# Side-chain changes in a minibinder against a DUF1579 protein

This site posed a mixed chemical problem. Its strands exposed valine, isoleucine and tryptophan, while acidic side chains, hydroxyl groups and an arginine lay close by. Covering nonpolar surface is generally favorable, but covering polar groups strips away their water, a cost that new hydrogen bonds or salt bridges must repay.

The target was a DUF1579 domain-containing protein from Actinomycetes, possibly a single domain of it: MSTPDDPRDASRLHRLAGRWATNGHVLADPPIPVLGFDTYDVFPGGHFLVHHIDVTVGDQPVRGIEIIGEPDPDGPAFLARSYDNTGSTELMRVEIVDTNTFHFTGGPQTATPATPADTETAAVRSTLTVAPDGASMTALWERSEDGTTWHPWMHIAFTKQ

The starting design was a 69-residue minibinder: GKVDREEQKEILKEIRGMSDEEVEELKEFLKKTKLGKKFNYENWSRLDLIFFLNYILGYEVFKSFLESR

All structures and binding outcomes described here were computed, not measured. Each design was made from, and compared with, the best one so far, called the reference. Every change was to the binder, and its contact partners belong to the target.

Design 1 combined Q8N, L12R and F39I. In helix 1, Q8 had hydrogen-bonded to target T86 and S88, and L12 had rested against E120; loop residue F39 had covered target A28, P30 and I32. With these changes, the binder was predicted to grip the target far worse. No reliable pose emerged. Shortening the amide or removing the ring could have contributed, but the three effects were inseparable.

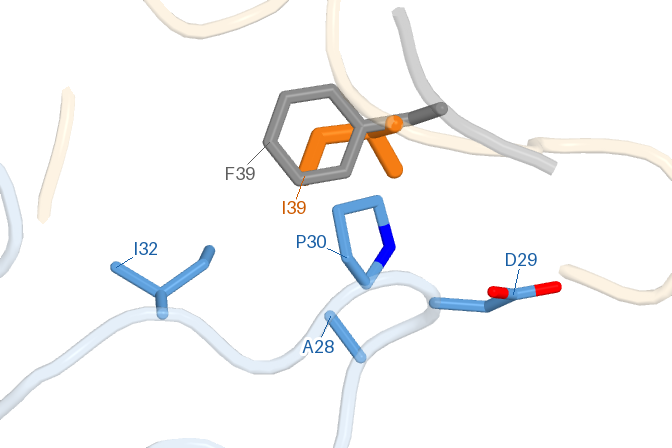
F39I near target A28, P30 and I32, with the old side chain gray, the new one orange and target residues blue. These views use one predicted model apiece and draw its polar contacts as dashes; a bond that most other predictions lack is treated as absent in the text.

Design 2 carried K9N, S45H and F51Q. K9 had grazed target E120, loop residue S45 had hydrogen-bonded to E145, and F51, in helix 3, had lain against target V26, V57 and W153. This variant showed much poorer computed binding and could not be placed with confidence. A polar amide probably suited that hydrophobic patch badly, although the other changes may also have mattered.

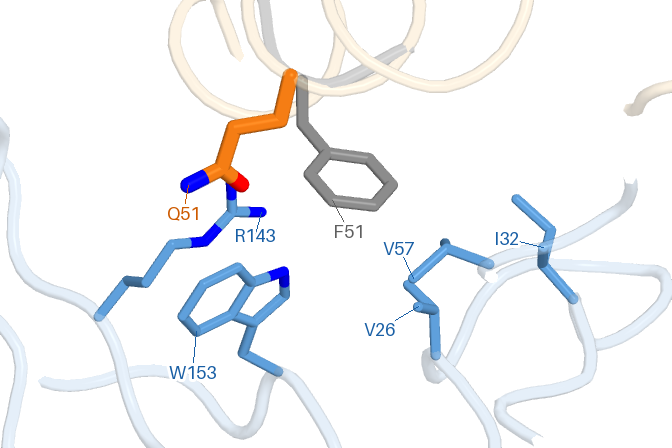
F51Q, laid onto the earlier design's pose, near target V26, V57 and W153.

Design 3 altered the N-terminal loop with G1M and K2R. Both old residues had brushed target Q60, and K2 also N85. The variant was expected to bind more strongly than the reference, and replaced it. M1 made a backbone hydrogen bond with target Q60, R2 only skimmed Q60, and binder R5 gained a hydrogen bond to the backbone of target G87. These bonds may have steadied the terminus.

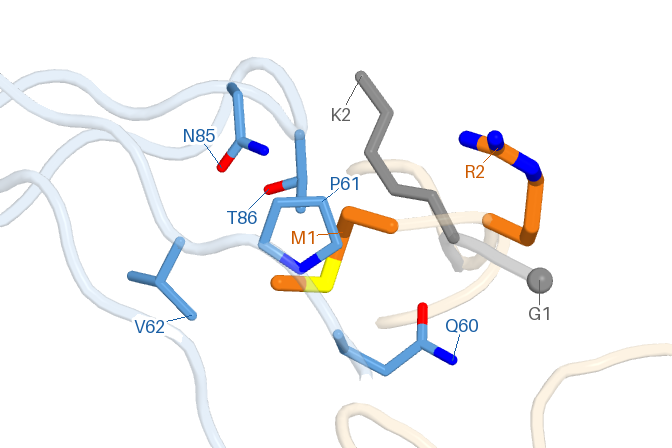
G1M and K2R near target Q60, V62 and N85.

Design 4 paired V3L with F51M. Loop residue V3 had lightly touched target T86, while F51 had covered V26 and W153. Once the binder took on these changes, its predicted engagement was severely impaired. No dependable pose was found. Flexible methionine may have been a poor substitute for a flat ring, or the larger residue 3 may have disturbed the terminus.

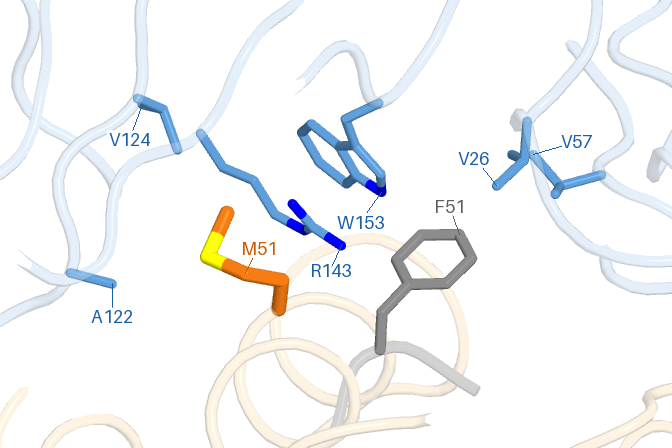
F51M near target V26, V57 and W153.

Design 5 introduced F39Y and Y55V. F39 had sat against target A28, P30 and I32, and Y55, in helix 3, against V57 and V62. With this pair, the binder gripped the target better in the prediction and became the reference. Y39 kept all three partners, while V55 kept only V57. The smaller valine perhaps left room near target V62 for the binder's terminus, but neither change was tested alone.

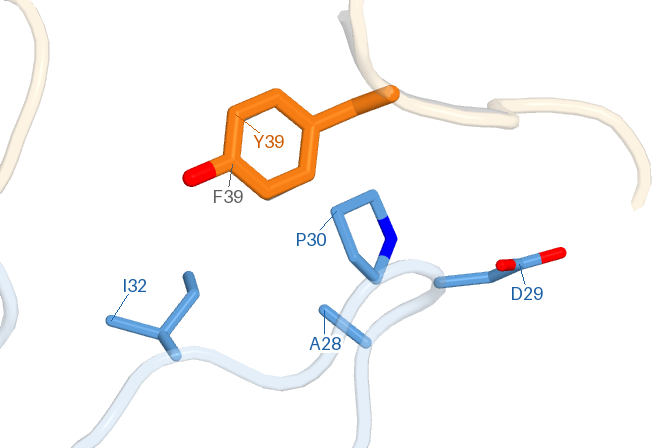
F39Y beside target A28, D29, P30 and I32.

Design 6 combined R2H, R16N and K38I. In the new reference, R2 had lain on target V62 and T86, formed a salt bridge with D84 and hydrogen-bonded to N85. R16, in helix 1, had paired with target E120, and loop residue K38 had grazed D29 and P30. The variant showed far poorer predicted binding, with no trustworthy pose. Removing three positive charges beside acidic loops may have been too costly.

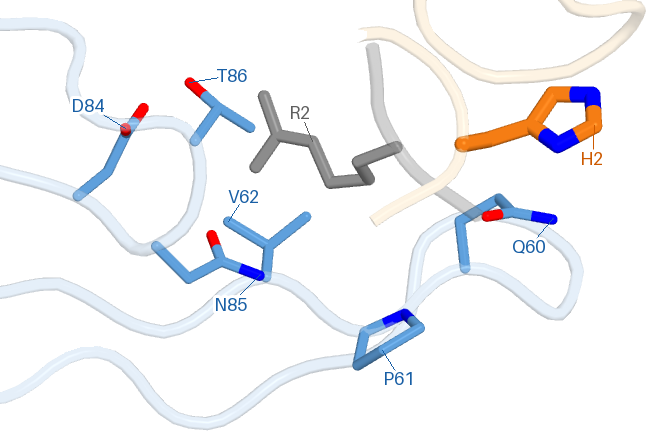
R2H near target V62, D84, N85 and T86.

Design 7 carried L12F and D48E. L12 had leaned on target E120, and D48, in helix 3, had formed a salt bridge with target R143. Binding was expected to be much weaker than the reference's. F12 spread over target E120, T121 and A122, but E48 left R143 and merely brushed H151 and P152. Binder R16 also lost its salt bridge. Glutamate preserved the charge, yet its extra methylene plausibly misplaced the carboxylate.

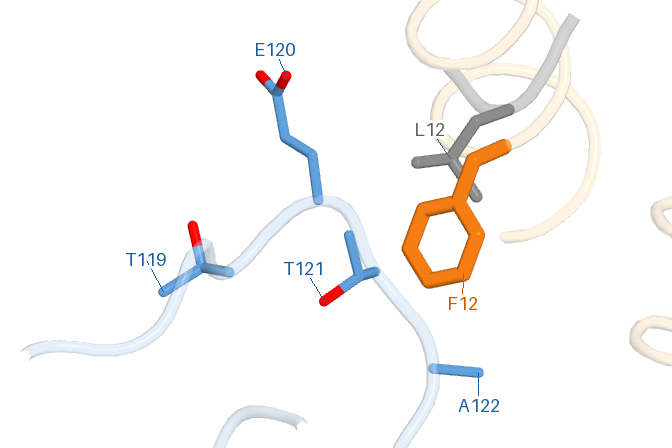
L12F beside target E120, T121 and A122.

Design 8 changed helix 3 with D48Q and I56E. D48 had paired with target R143, and I56 had nestled against I32 and V57. With both changes adopted, modelled engagement was badly impaired, and the binder's placement was uncertain. Either change offered a likely cause: one removed the charge needed for a salt bridge, and the other brought a charge to nonpolar surface.

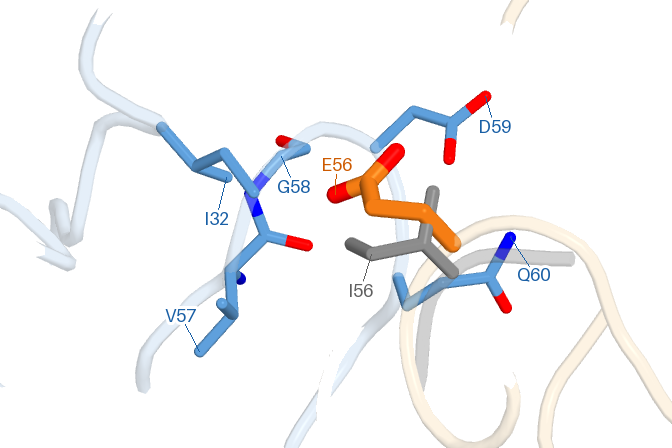
I56E near target I32, V57 and D59.

Design 9 introduced R2Y and R16Y. The arginines had formed salt bridges with target D84 and E120, respectively. With two tyrosines, the binder was predicted to hold the target far less well. No convincing pose resulted, so lost charge and poorly accommodated rings both remained possible explanations.

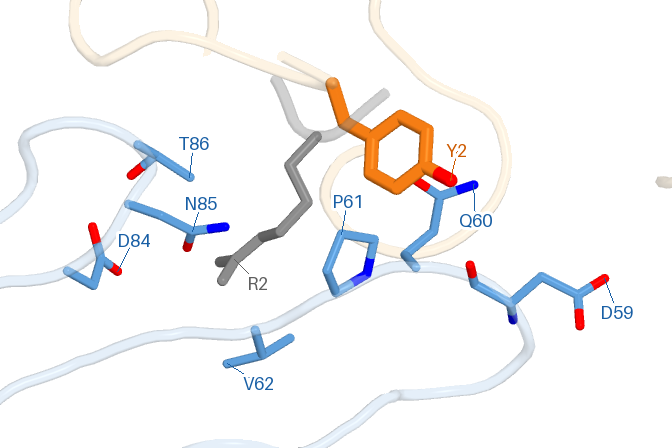
R2Y, laid onto the earlier design's pose, near target Q60, V62 and D84.

Design 10 combined R2M, V3A and R16K. R2 had contacted target V62, D84, N85 and T86, V3 had grazed T86, and R16 had paired with E120. This variant showed better computed binding and became the reference. M2 settled against target Q60, V62 and T86, A3 still grazed T86, and K16 only brushed T119 and E120. Two salt bridges had gone, so neither appeared essential. Methionine's flexible, nonpolar chain may have compensated, as may the smaller residue 3.

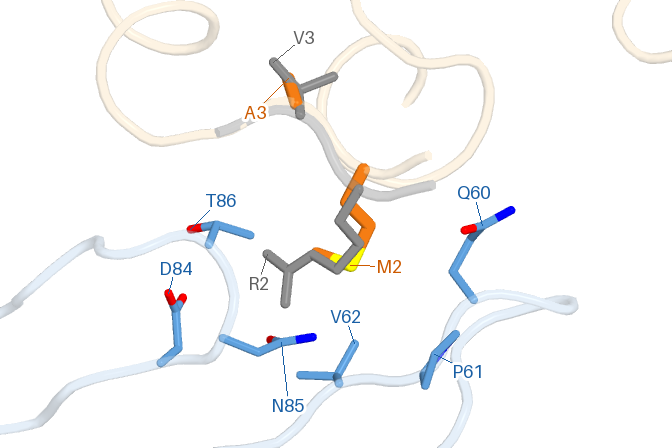
R2M and V3A near target Q60, V62 and T86.

Design 11 paired L12F with K38A. L12 had rested on target E120, and K38 had skimmed D29 and P30. Predicted binding was on par with the reference, which stayed. F12 reached target E120 and T121, A38 remained peripheral, and binder L47 gained contact with target S144. Phenylalanine thus seemed tolerable here, pointing to D48E as the likelier problem in design 7.

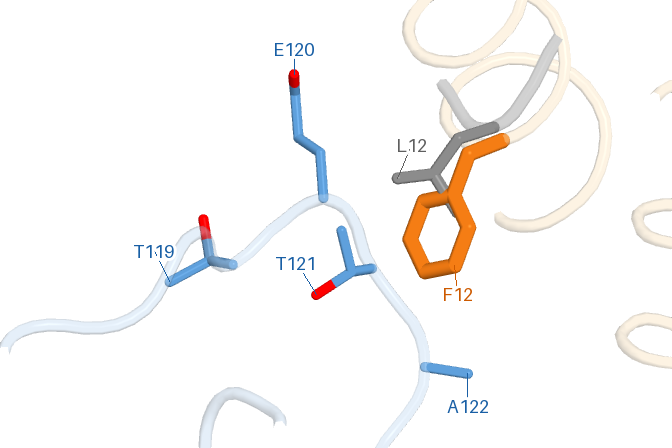
L12F near target T119, E120 and T121.

Design 12 carried D4L, R5S and Q8H, around the start of helix 1. D4 had grazed target T86, R5 had hydrogen-bonded to the backbone of T86 and G87, and Q8 had bonded to T86 and S88. On taking these changes, the binder's predicted engagement was greatly impaired. The pose shifted: L4 met target T121, S5 made a backbone hydrogen bond with S88, H8 lay on T86, and binder M2 lost its packing. The original hydrogen bonds had probably held this end in register.

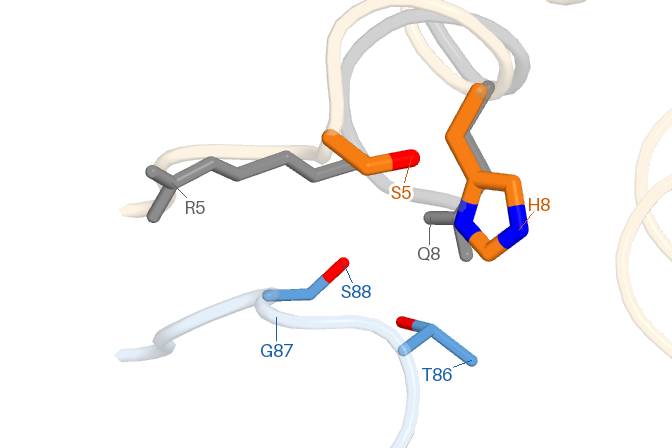
R5S and Q8H beside target T86, G87 and S88.

Design 13 introduced K16R and W44F. K16 had brushed target T119 and E120, and loop residue W44 had just reached A28. With these changes, the modelled grip was about the same, and the reference was kept. R16 regained its salt bridge to target E120 and bonded to its backbone, while F44 made no steady contact. Binder F52 replaced Y39 against target A28. The salt bridge may have added little, as exposed ones often do, or W44F offset it.

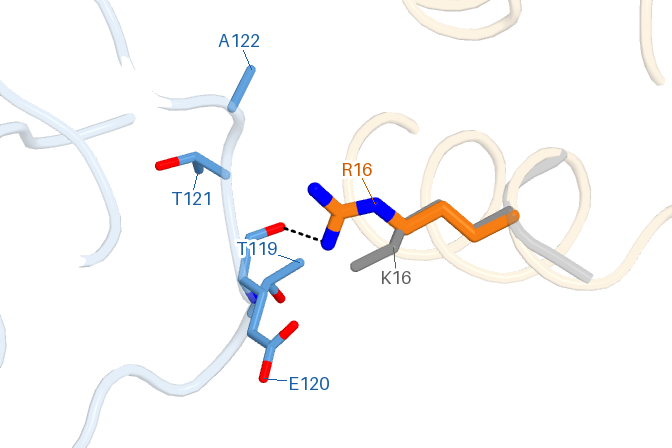
K16R near target T119, E120 and T121.

Design 14 combined L12R and W44Y. L12 had lain against target E120, and W44 had grazed A28. The variant showed poorer predicted binding. R12 rested on target T121 without forming a salt bridge, Y44 still grazed A28, and binder Y39 lost its packing there. Arginine may have paid to shed water without gaining a charged partner, though W44Y could have shared the blame.

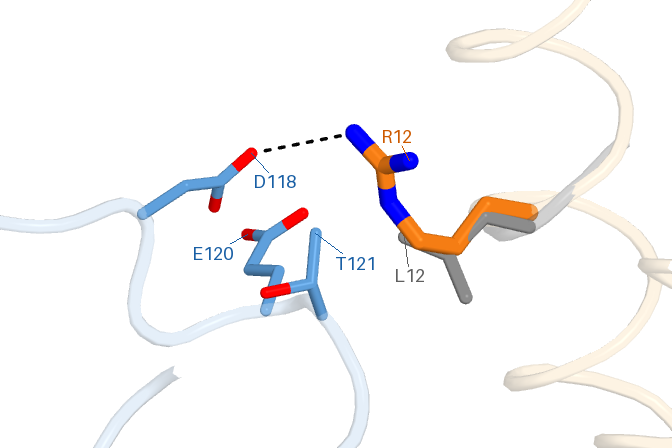
L12R near target D118, E120 and T121.

Design 15 placed leucines in two loops with A3L and K38L. A3 had only skimmed target T86, and K38 had skimmed D29 and P30. Binding was expected to be far weaker than the reference's. Both leucines kept those faint contacts, but binder Q8 lost its hydrogen bond to target S88. The contacts hardly explained so large a drop, although L3 had also featured in design 4.

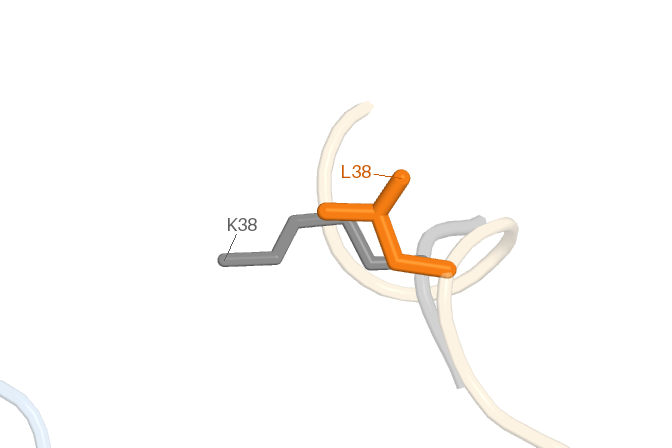
K38L, with no target residue close enough to be drawn.

Design 16 paired K38M with I56V. K38 had brushed target D29 and P30, while I56 had pressed against I32 and V57. With this pair adopted, computed engagement was impaired. M38 stayed marginal, and V56 only grazed target I32 and Q60. Being one carbon smaller, valine probably fell short of the hydrophobic surface.

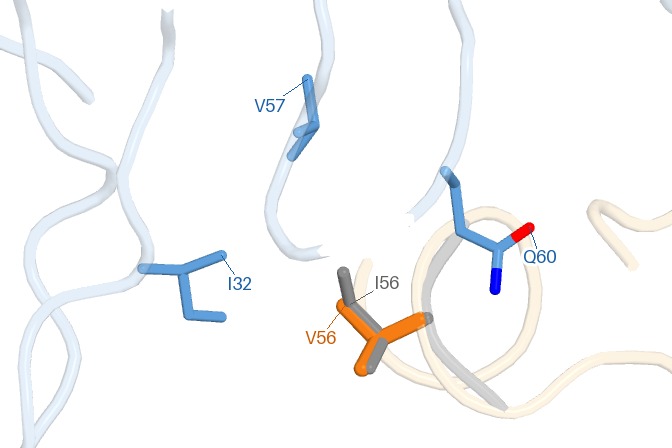
I56V near target I32, V57 and Q60.

Design 17 carried R5N and L47E. R5 had bonded to target T86 and G87. L47, in helix 3, had fitted against target A122, R143 and E145, with a backbone hydrogen bond to R143. With these changes, the binder was predicted to grip far worse. N5 kept the T86 bond and exchanged the G87 bond for one to S88. E47 retained its neighbors but lost the backbone bond, and its charge probably repelled nearby target E145.

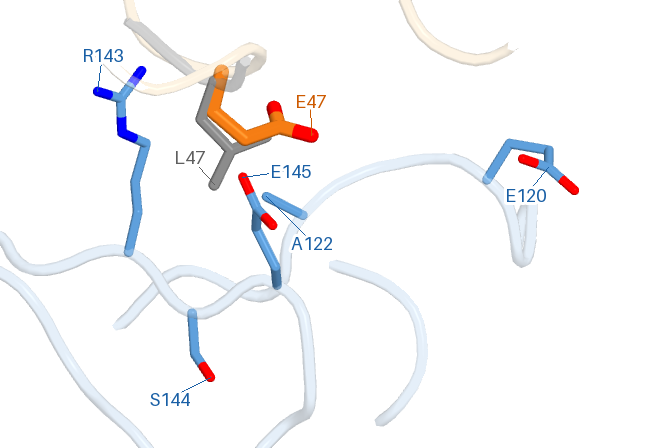
L47E beside target A122, R143 and E145.

Design 18 combined A3L, R5V and L12F. A3 had grazed target T86, R5 had bonded to T86 and G87, and L12 had leaned on E120. The variant showed much poorer modelled binding. L3 remained peripheral and F12 added target T121. V5 kept the backbone bond to T86 but lost the G87 bond; binder Q8 and I56 lost their respective holds on target S88 and V57. Since F12 had been tolerated in design 11, A3L and R5V were the likelier causes.

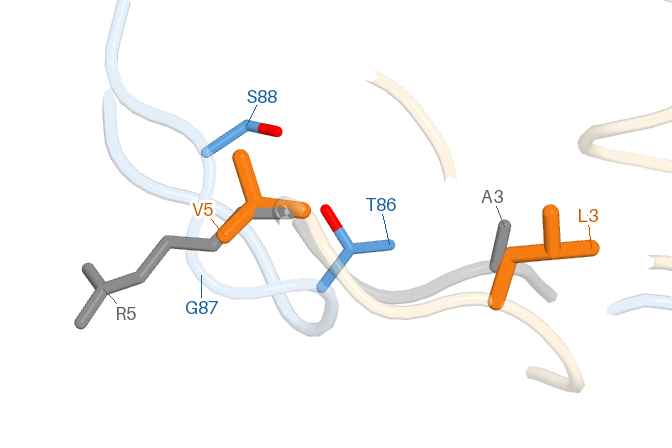
R5V and A3L near target T86, G87 and S88.

Design 19 introduced M1S and L12K. In the reference, M1 had only brushed target Q60, and L12 had rested on E120. Expected binding was on par with the reference, which remained. S1 still brushed Q60, while K12 kept the E120 contact and added a salt bridge to target D118. Lysine's methylenes apparently stood in for leucine, with little net benefit from the charge.

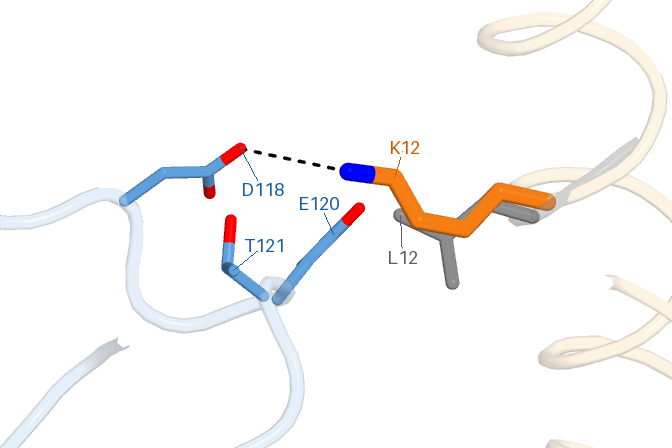
L12K near target D118, E120 and T121.

The best overall was design 10, predicted to bind far better than the start, with a confidently modelled interface. It carried G1M, K2M, V3A, R16K, F39Y and Y55V.

Its sequence was: MMADREEQKEILKEIKGMSDEEVEELKEFLKKTKLGKKYNYENWSRLDLIFFLNVILGYEVFKSFLESR

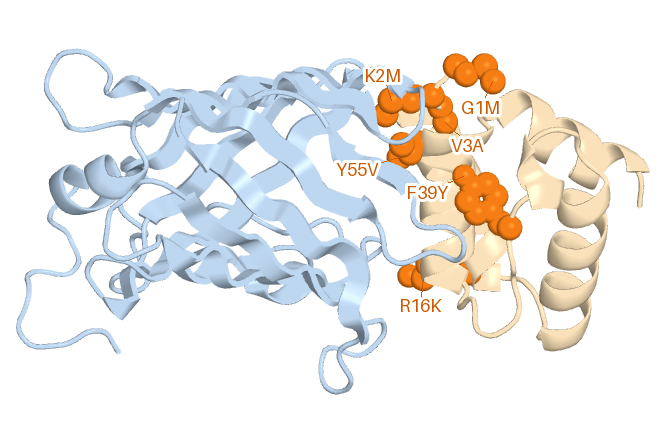
The final complex, with the target pale blue, the binder pale orange and side chains that differ from the start as orange spheres.

The predictions favored a hydrophobic face on binder helix 3: L47 against target A122 and R143, aromatic F51 on V26 and W153, F52 on I32, compact V55 on V57, and I56 spanning I32 and V57. Beside it, they favored a ring at binder position 39 over target A28, P30 and I32. Polar anchors framed this core, with binder D48 paired to target R143, binder R5 and Q8 bonded to target T86 through S88, and binder N40 bonded to target D29. Methionine at 2 and a small residue at 3 suited the terminus, while position 12 accepted leucine, phenylalanine or lysine.

The predictions disfavored acids at binder positions 47 and 56, a shorter side chain at 56, loss of the ring at 39 or 51, replacement of R5, Q8 or D48, and leucine at 3. Extra peripheral salt bridges brought no evident gain. Because every design combined changes, and N40 and F52 were never varied, these preferences remained inferences.